Side-chain swaps in a minibinder against a DJ-1/PfpI family protein

The target is a DJ-1/PfpI family protein from Bacillota, or possibly one domain of it. Its site consists mainly of loops with an adjoining helix, and a 65-residue minibinder meets it with two helices. All structures and binding effects described here are computed, not measured.

Target sequence: MRKVLIFIADGTEEVEVITVVDYLRRAEIQVDLVSVMDKKEVIGAHDIKIIADKLISEVEGENYDAVYSPGGLPGAYHIRDNKKAISIIQEMAKEEKIVSALCAAPIVLDEAGLLESKNFTCYPGFEGNIKTGNHKTDITVKDGKVITGRGPAIAASLAFELIEELLGIDKRKEIENDTLFTMLMAEK

Starting binder sequence: SRSDRDRRLREERDAALRDLEEQLENVLEEMQKALDNGDEASREDVRFAIRAFQRNARVVIERYQ

Folding the sequences together gives this model.
Amino acid sequence: MRKVLIFIADGTEEVEVITVVDYLRRAEIQVDLVSVMDKKEVIGAHDIKIIADKLISEVEGENYDAVYSPGGLPGAYHIRDNKKAISIIQEMAKEEKIVSALCAAPIVLDEAGLLESKNFTCYPGFEGNIKTGNHKTDITVKDGKVITGRGPAIAASLAFELIEELLGIDKRKEIENDTLFTMLMAEK
Amino acid sequence: SRSDRDRRLREERDAALRDLEEQLENVLEEMQKALDNGDEASREDVRFAIRAFQRNARVVIERYQ
Repeated sequence: MRKVLIFIADGTEEVEVITVVDYLRRAEIQVDLVSVMDKKEVIGAHDIKIIADKLISEVEGENYDAVYSPGGLPGAYHIRDNKKAISIIQEMAKEEKIVSALCAAPIVLDEAGLLESKNFTCYPGFEGNIKTGNHKTDITVKDGKVITGRGPAIAASLAFELIEELLGIDKRKEIENDTLFTMLMAEK
Repeated sequence: SRSDRDRRLREERDAALRDLEEQLENVLEEMQKALDNGDEASREDVRFAIRAFQRNARVVIERYQ
């Protein structure tokens, strides 16, 4: 059974959390929502309360196959500034596990030192504070085990990239169809 | 205590102001990129960065006023 760690914090972009966890769980991937705050209840960037499954003090990276940092400000700053979150991401990258970030959250991967010589994307105009790596404008970018995406509307595509990496293309296509994403993309 | 609470609130405000400072540095970097490249894609990146900064600055001002 594949298992994914999703960090959340006060000021996290709710759509980037909920879309990804919903789609991963449809694919039968286990997901822990892990708060980097000192509490399980976080308030997202648009004032939606989300209750985490665990506090960061309760988890270790060895128990997960992938880690995902959603965007939102100050959510991405809270994740970047949490030393254990960075340590978990670094350890998982050393184990050649998937590390991923969306929107403003590629600053988390930058803090972990994982964007050096890597292609990546982020929310338009947020690359100015990321001095390493090769910034791309694709909606998602995969470079080895590093997966990044541009923003809230792209959360579904990021989830599908994770599903493909963890479970393969056939499962990705199944979930794209089950969520009507295939129909949506055919519409225009 | 009240003095501990006041210190924590000041620290939260100061962290939010440092976050805004970082965003402003990002805006300035995007502006420099647009000046160097001179293309519409670089100018559009500046517009996105400015809009995000303005929104976040308004939130910080409203919260810590």

Initially, binder helix 1 runs from target Y77 and R80 to the loop spanning Y123 to K131, which helix 2 also touches. Each variant is compared with the reference, the best design so far, and every swap is in the binder.

D19H/E25Q ranks far better than the start and becomes the reference. In helix 1, H19 keeps the aspartate's contact with target Y77 and adds a hydrogen bond to target D81. Position 25 only grazes target N129 before and after. Binder E30 gains packing against target G128, while binder Q23 loosens from target L73. Replacing an acid near D81 with a hydrogen-bond donor plausibly helps, although neither swap is tested alone.

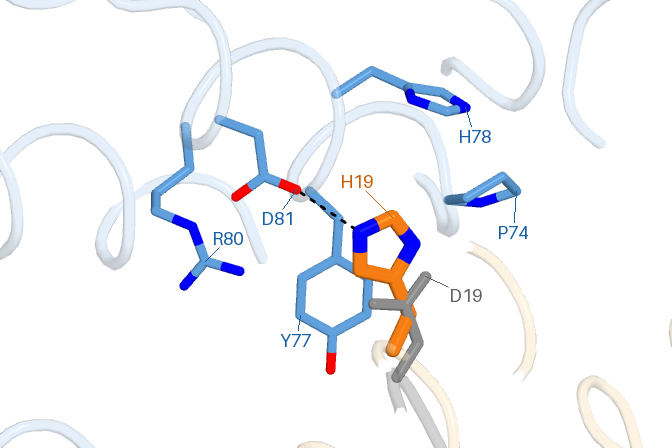
D19H near target Y77, R80 and D81, with the old side chain gray, the new one orange and target residues blue. Here and below, any dashes link polar atoms that lie close in one sampled model; the discussion ignores those that don't recur across predictions.

For N26V/E30A, the predicted effect is strongly negative. Binder N26 hydrogen-bonds to the target backbone at G125, G128 and N129, whereas valine only rests against target F126. Alanine gives up all of binder E30's steady contacts, including a hydrogen bond to the G128 backbone. This loop probably needs polar partners for its exposed backbone.

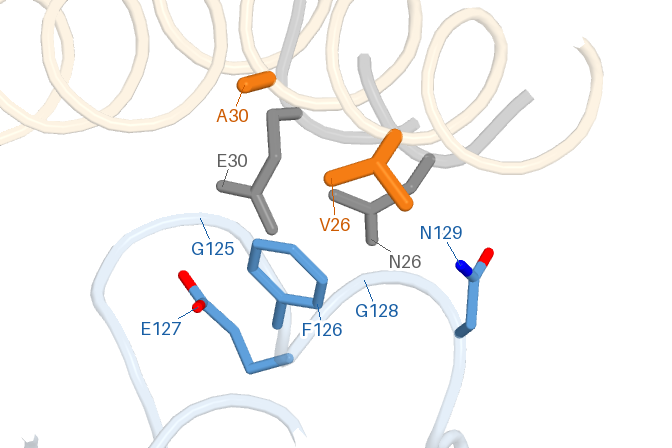
N26V/E30A beside target residues G125 to N129.

E22D/E30M ranks far worse than the reference. Binder E22 forms a salt bridge with target R80 that the shorter aspartate may struggle to reach, and methionine is a poor substitute for E30's hydrogen bonding. The variant has no reliable modelled placement, so its own contacts are unknown.

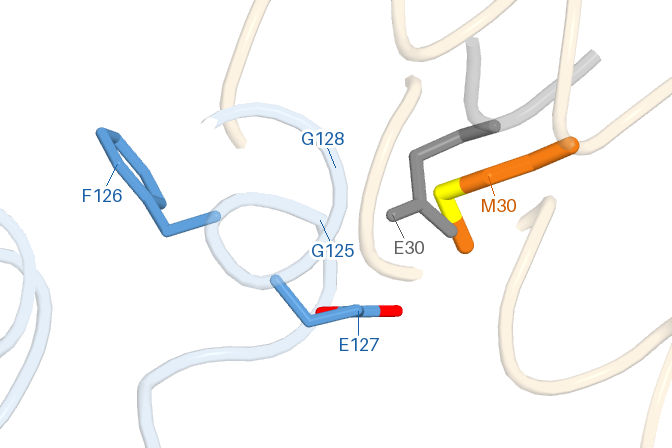
E30M with target G125, F126, E127 and G128.

E22L/N26T is predicted to destabilize the complex greatly. Its position on the target is uncertain, but leucine has no charge to pair with target R80. Threonine's short hydroxyl side chain probably cannot reproduce the bonds between asparagine's amide and the target loop.

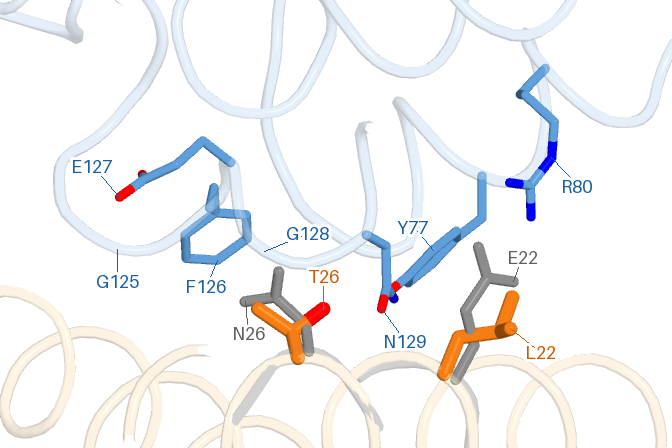
E22L/N26T laid onto the earlier design's pose, near target Y77, R80 and G125 to N129.

The predicted effect of H19F/E30R is large and negative, and no dependable arrangement emerges. Phenylalanine might still lie against target Y77 but cannot make histidine's hydrogen bond to target D81. Binder E30 sits near the like-charged target E127, so arginine looks attractive, yet any benefit may be outweighed by lost hydrogen bonds.

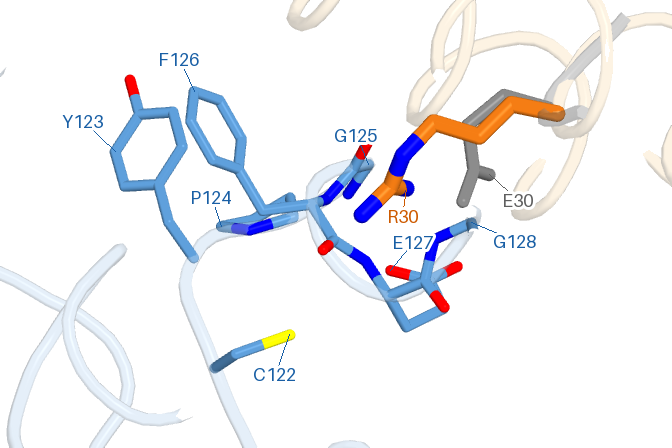
E30R superimposed on the earlier design's pose, beside target C122 to G128.

Q25A/N26Q ranks much worse. Alanine removes only a marginal contact with target N129. Glutamine at 26 still touches target F126 and N129 and bonds to the G125 backbone, but loses the hydrogen bonds to G128 and N129. Binder E22 also loses its backbone hydrogen bond to target N129. Since glutamine is asparagine lengthened by one methylene, the amide's exact reach appears to matter.

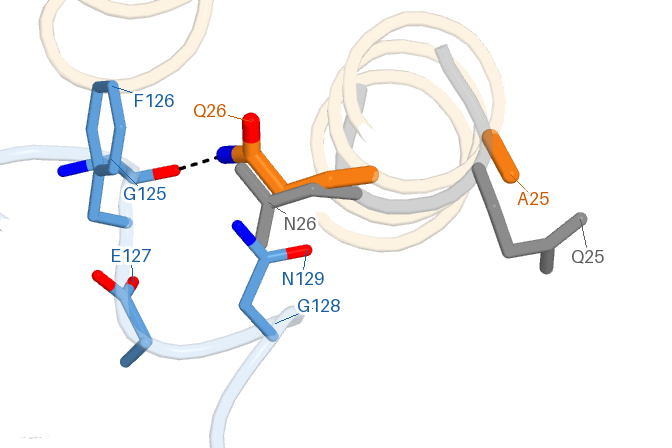
Q25A/N26Q alongside target G125 to N129.

H19D/E30L/A49I is predicted to be strongly destabilizing, and its binding geometry is unresolved. The swaps return an acid to the vicinity of target D81 and remove the side chain that bonds to target G128. In helix 2, A49 lies against target G125, where a branched isoleucine may not fit.

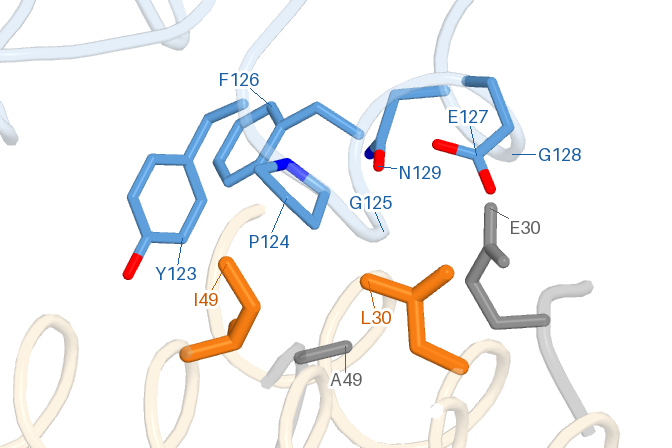
E30L/A49I with target residues Y123 to N129.

With E30P/F48Q, the design ranks far worse and cannot be placed with confidence. Proline removes the glutamate that contacts the target loop and may distort helix 1. In helix 2, glutamine replaces a ring that rests on target Y123 and P124, probably sacrificing nonpolar packing.

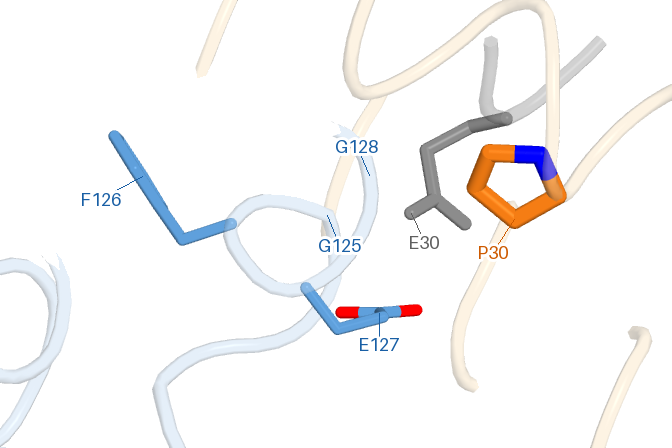
E30P next to target G125 to G128.

H19W/Q23R/E30K has a strongly negative predicted effect. No trustworthy pose is available, but tryptophan may be too bulky to preserve the bond to target D81. Arginine brings charge to a position that brushes the largely nonpolar target L73, Y77 and F126. Lysine at 30, like arginine earlier, fails to rescue its variant despite complementing target E127.

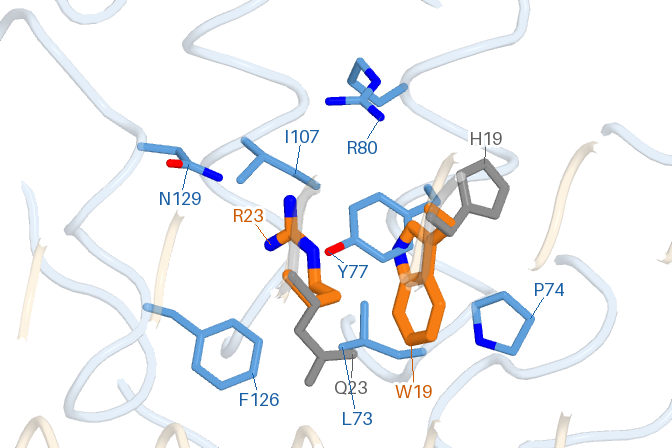
H19W/Q23R overlaid on the earlier design's pose, near target L73, Y77, R80 and F126.

F48Y/A49F ranks far worse, with no well-defined complex. Tyrosine adds only a hydroxyl to the ring facing target Y123 and P124, whereas phenylalanine greatly enlarges the side chain facing target G125. Crowding at 49 would also fit the A49I result, although neither variant isolates it.

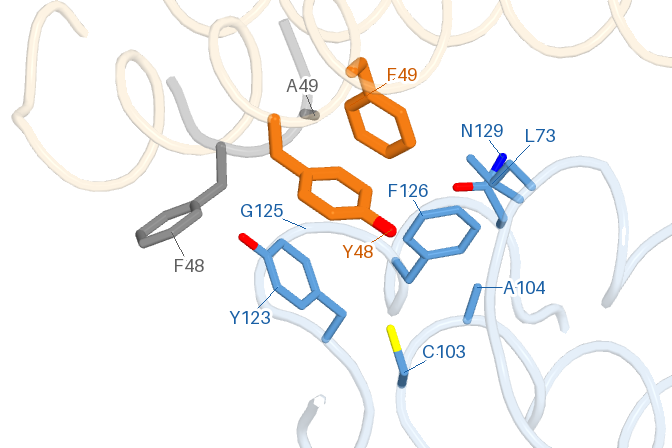
F48Y/A49F among target L73, Y123, G125 and F126.

A large destabilization is predicted for N26L/F48W/A52I. The new contacts cannot be established, but leucine lacks the amide that bonds to the target loop. Tryptophan and isoleucine may also overfill the spaces where binder F48 meets target Y123 and P124 and binder A52 meets target F126.

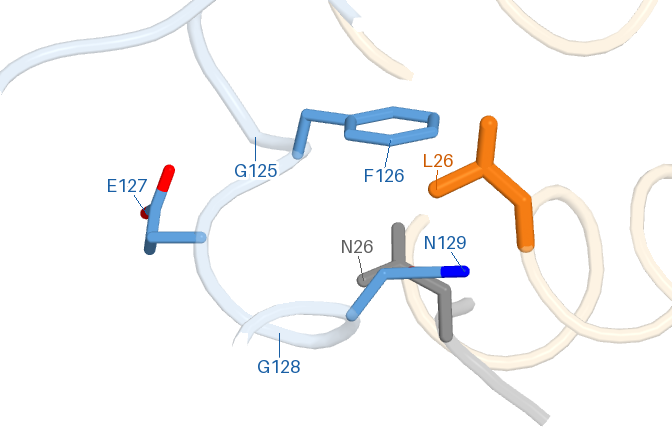
N26L beside target G125 to N129.

F48P/N56I ranks much worse and yields no credible placement. Proline removes the ring against target Y123 and P124 and probably disturbs helix 2. Binder N56 touches target L73, a reasonable neighbor for isoleucine, but that swap's own effect cannot be separated.

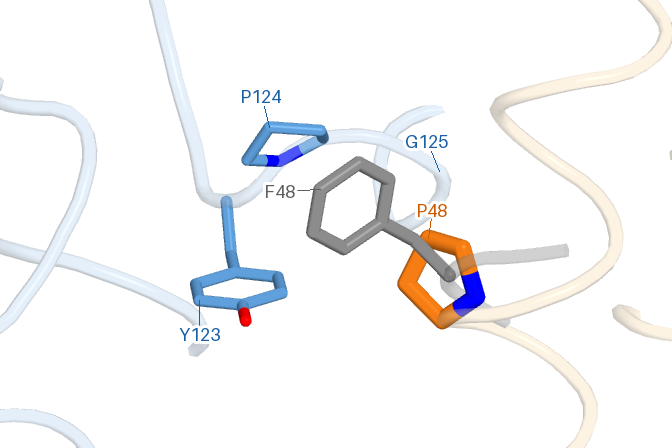
F48P with target Y123, P124 and G125.

R8K/V59K is predicted to stabilize the complex, and both swaps pass into the reference. Position 8 in helix 1 makes no lasting target contact with either side chain. In helix 2, V59 also makes none, but the longer lysine hydrogen-bonds to the backbone of target A45. This added bond is the likelier explanation, though the swaps are only tested together.

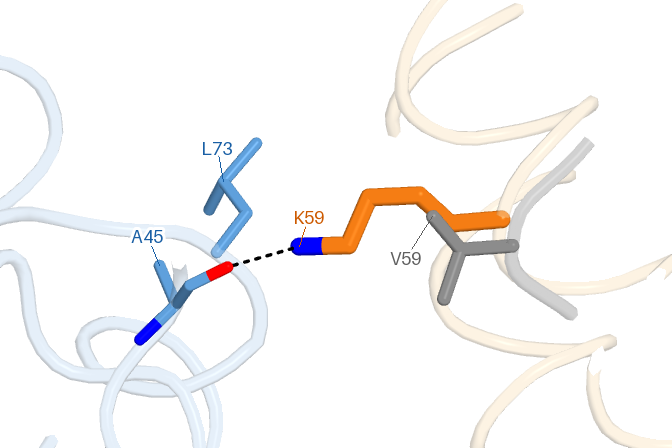
V59K near target A45 and L73.

For H19W/N26V/F48N, the predicted effect is sharply negative, and the binder's orientation is uncertain. The swaps alter the partners of target D81, the loop backbone, and Y123 and P124 all at once. Valine lacks asparagine's amide and asparagine lacks phenylalanine's ring, so both hydrogen bonding and packing probably suffer.

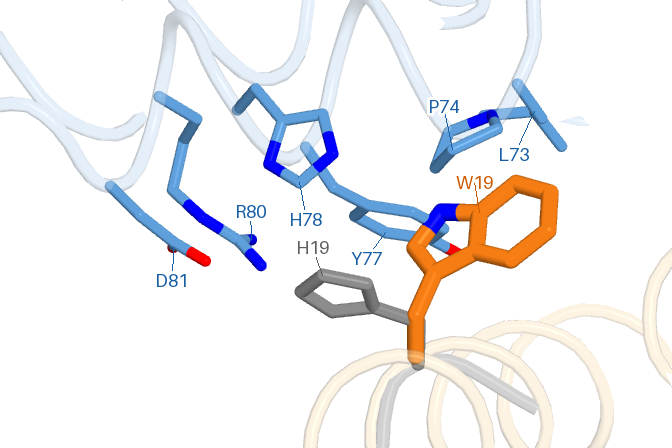
H19W placed on the earlier design's pose, near target Y77, H78, R80 and D81.

Q23F/E29L/N56L ranks better and becomes the reference. Binder Q23 and N56 only skim the target, whereas F23 packs against target L73 and F126, and L56 also meets L73. Leucine at 29 keeps contact with target G128 and trades a salt bridge to target K131 for packing against N129. Binder N26 and E30 lose some packing but keep their hydrogen bonds to the loop backbone. Better burial of the target's nonpolar patch plausibly explains the combined gain.

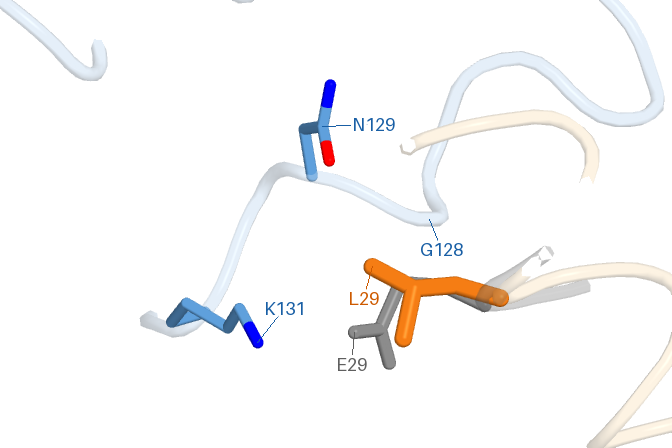
E29L with target G128, N129 and K131.

The best design overall carries R8K/D19H/Q23F/E25Q/E29L/N56L/V59K. It ranks far better than the start, and its interface is predicted with confidence.

Final binder sequence: SRSDRDRKLREERDAALRHLEEFLQNVLLEMQKALDNGDEASREDVRFAIRAFQRLARKVIERYQ

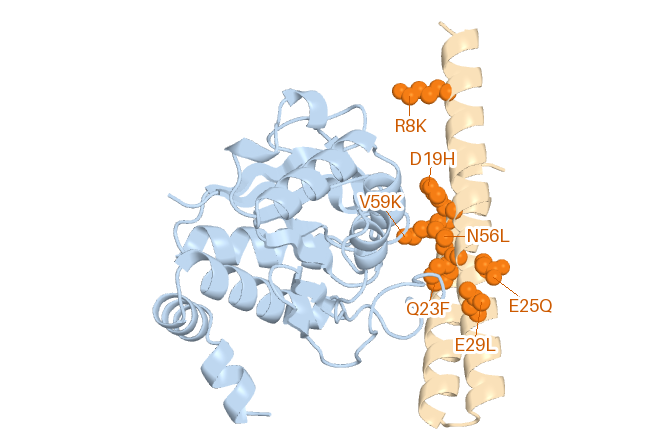
The whole final complex, with the target pale blue, the binder pale orange and side chains that differ from the start as orange spheres.

The predictions favor a binder that meets the backbone of the target's G125 to N129 loop with closely fitted polar side chains, asparagine at 26 and glutamate at 30. Around them, binder H19 hydrogen-bonds to target D81, binder E22 and K33 pair with target R80 and E127, and binder K59 reaches the backbone of target A45 and L73. Hydrophobic side chains are favored at 23 and 56 against target L73, and leucine is accommodated at 29. Helix 2 keeps phenylalanine at 48 against target Y123 and P124, with small alanines at 49 and 52.

Because the swaps come in combination, individual preferences remain inferences. Within that limit, the predictions argue against replacing binder E22, N26, E30 or F48, placing an acid or a larger ring at 19, enlarging 49 or 52, and putting proline within either helix.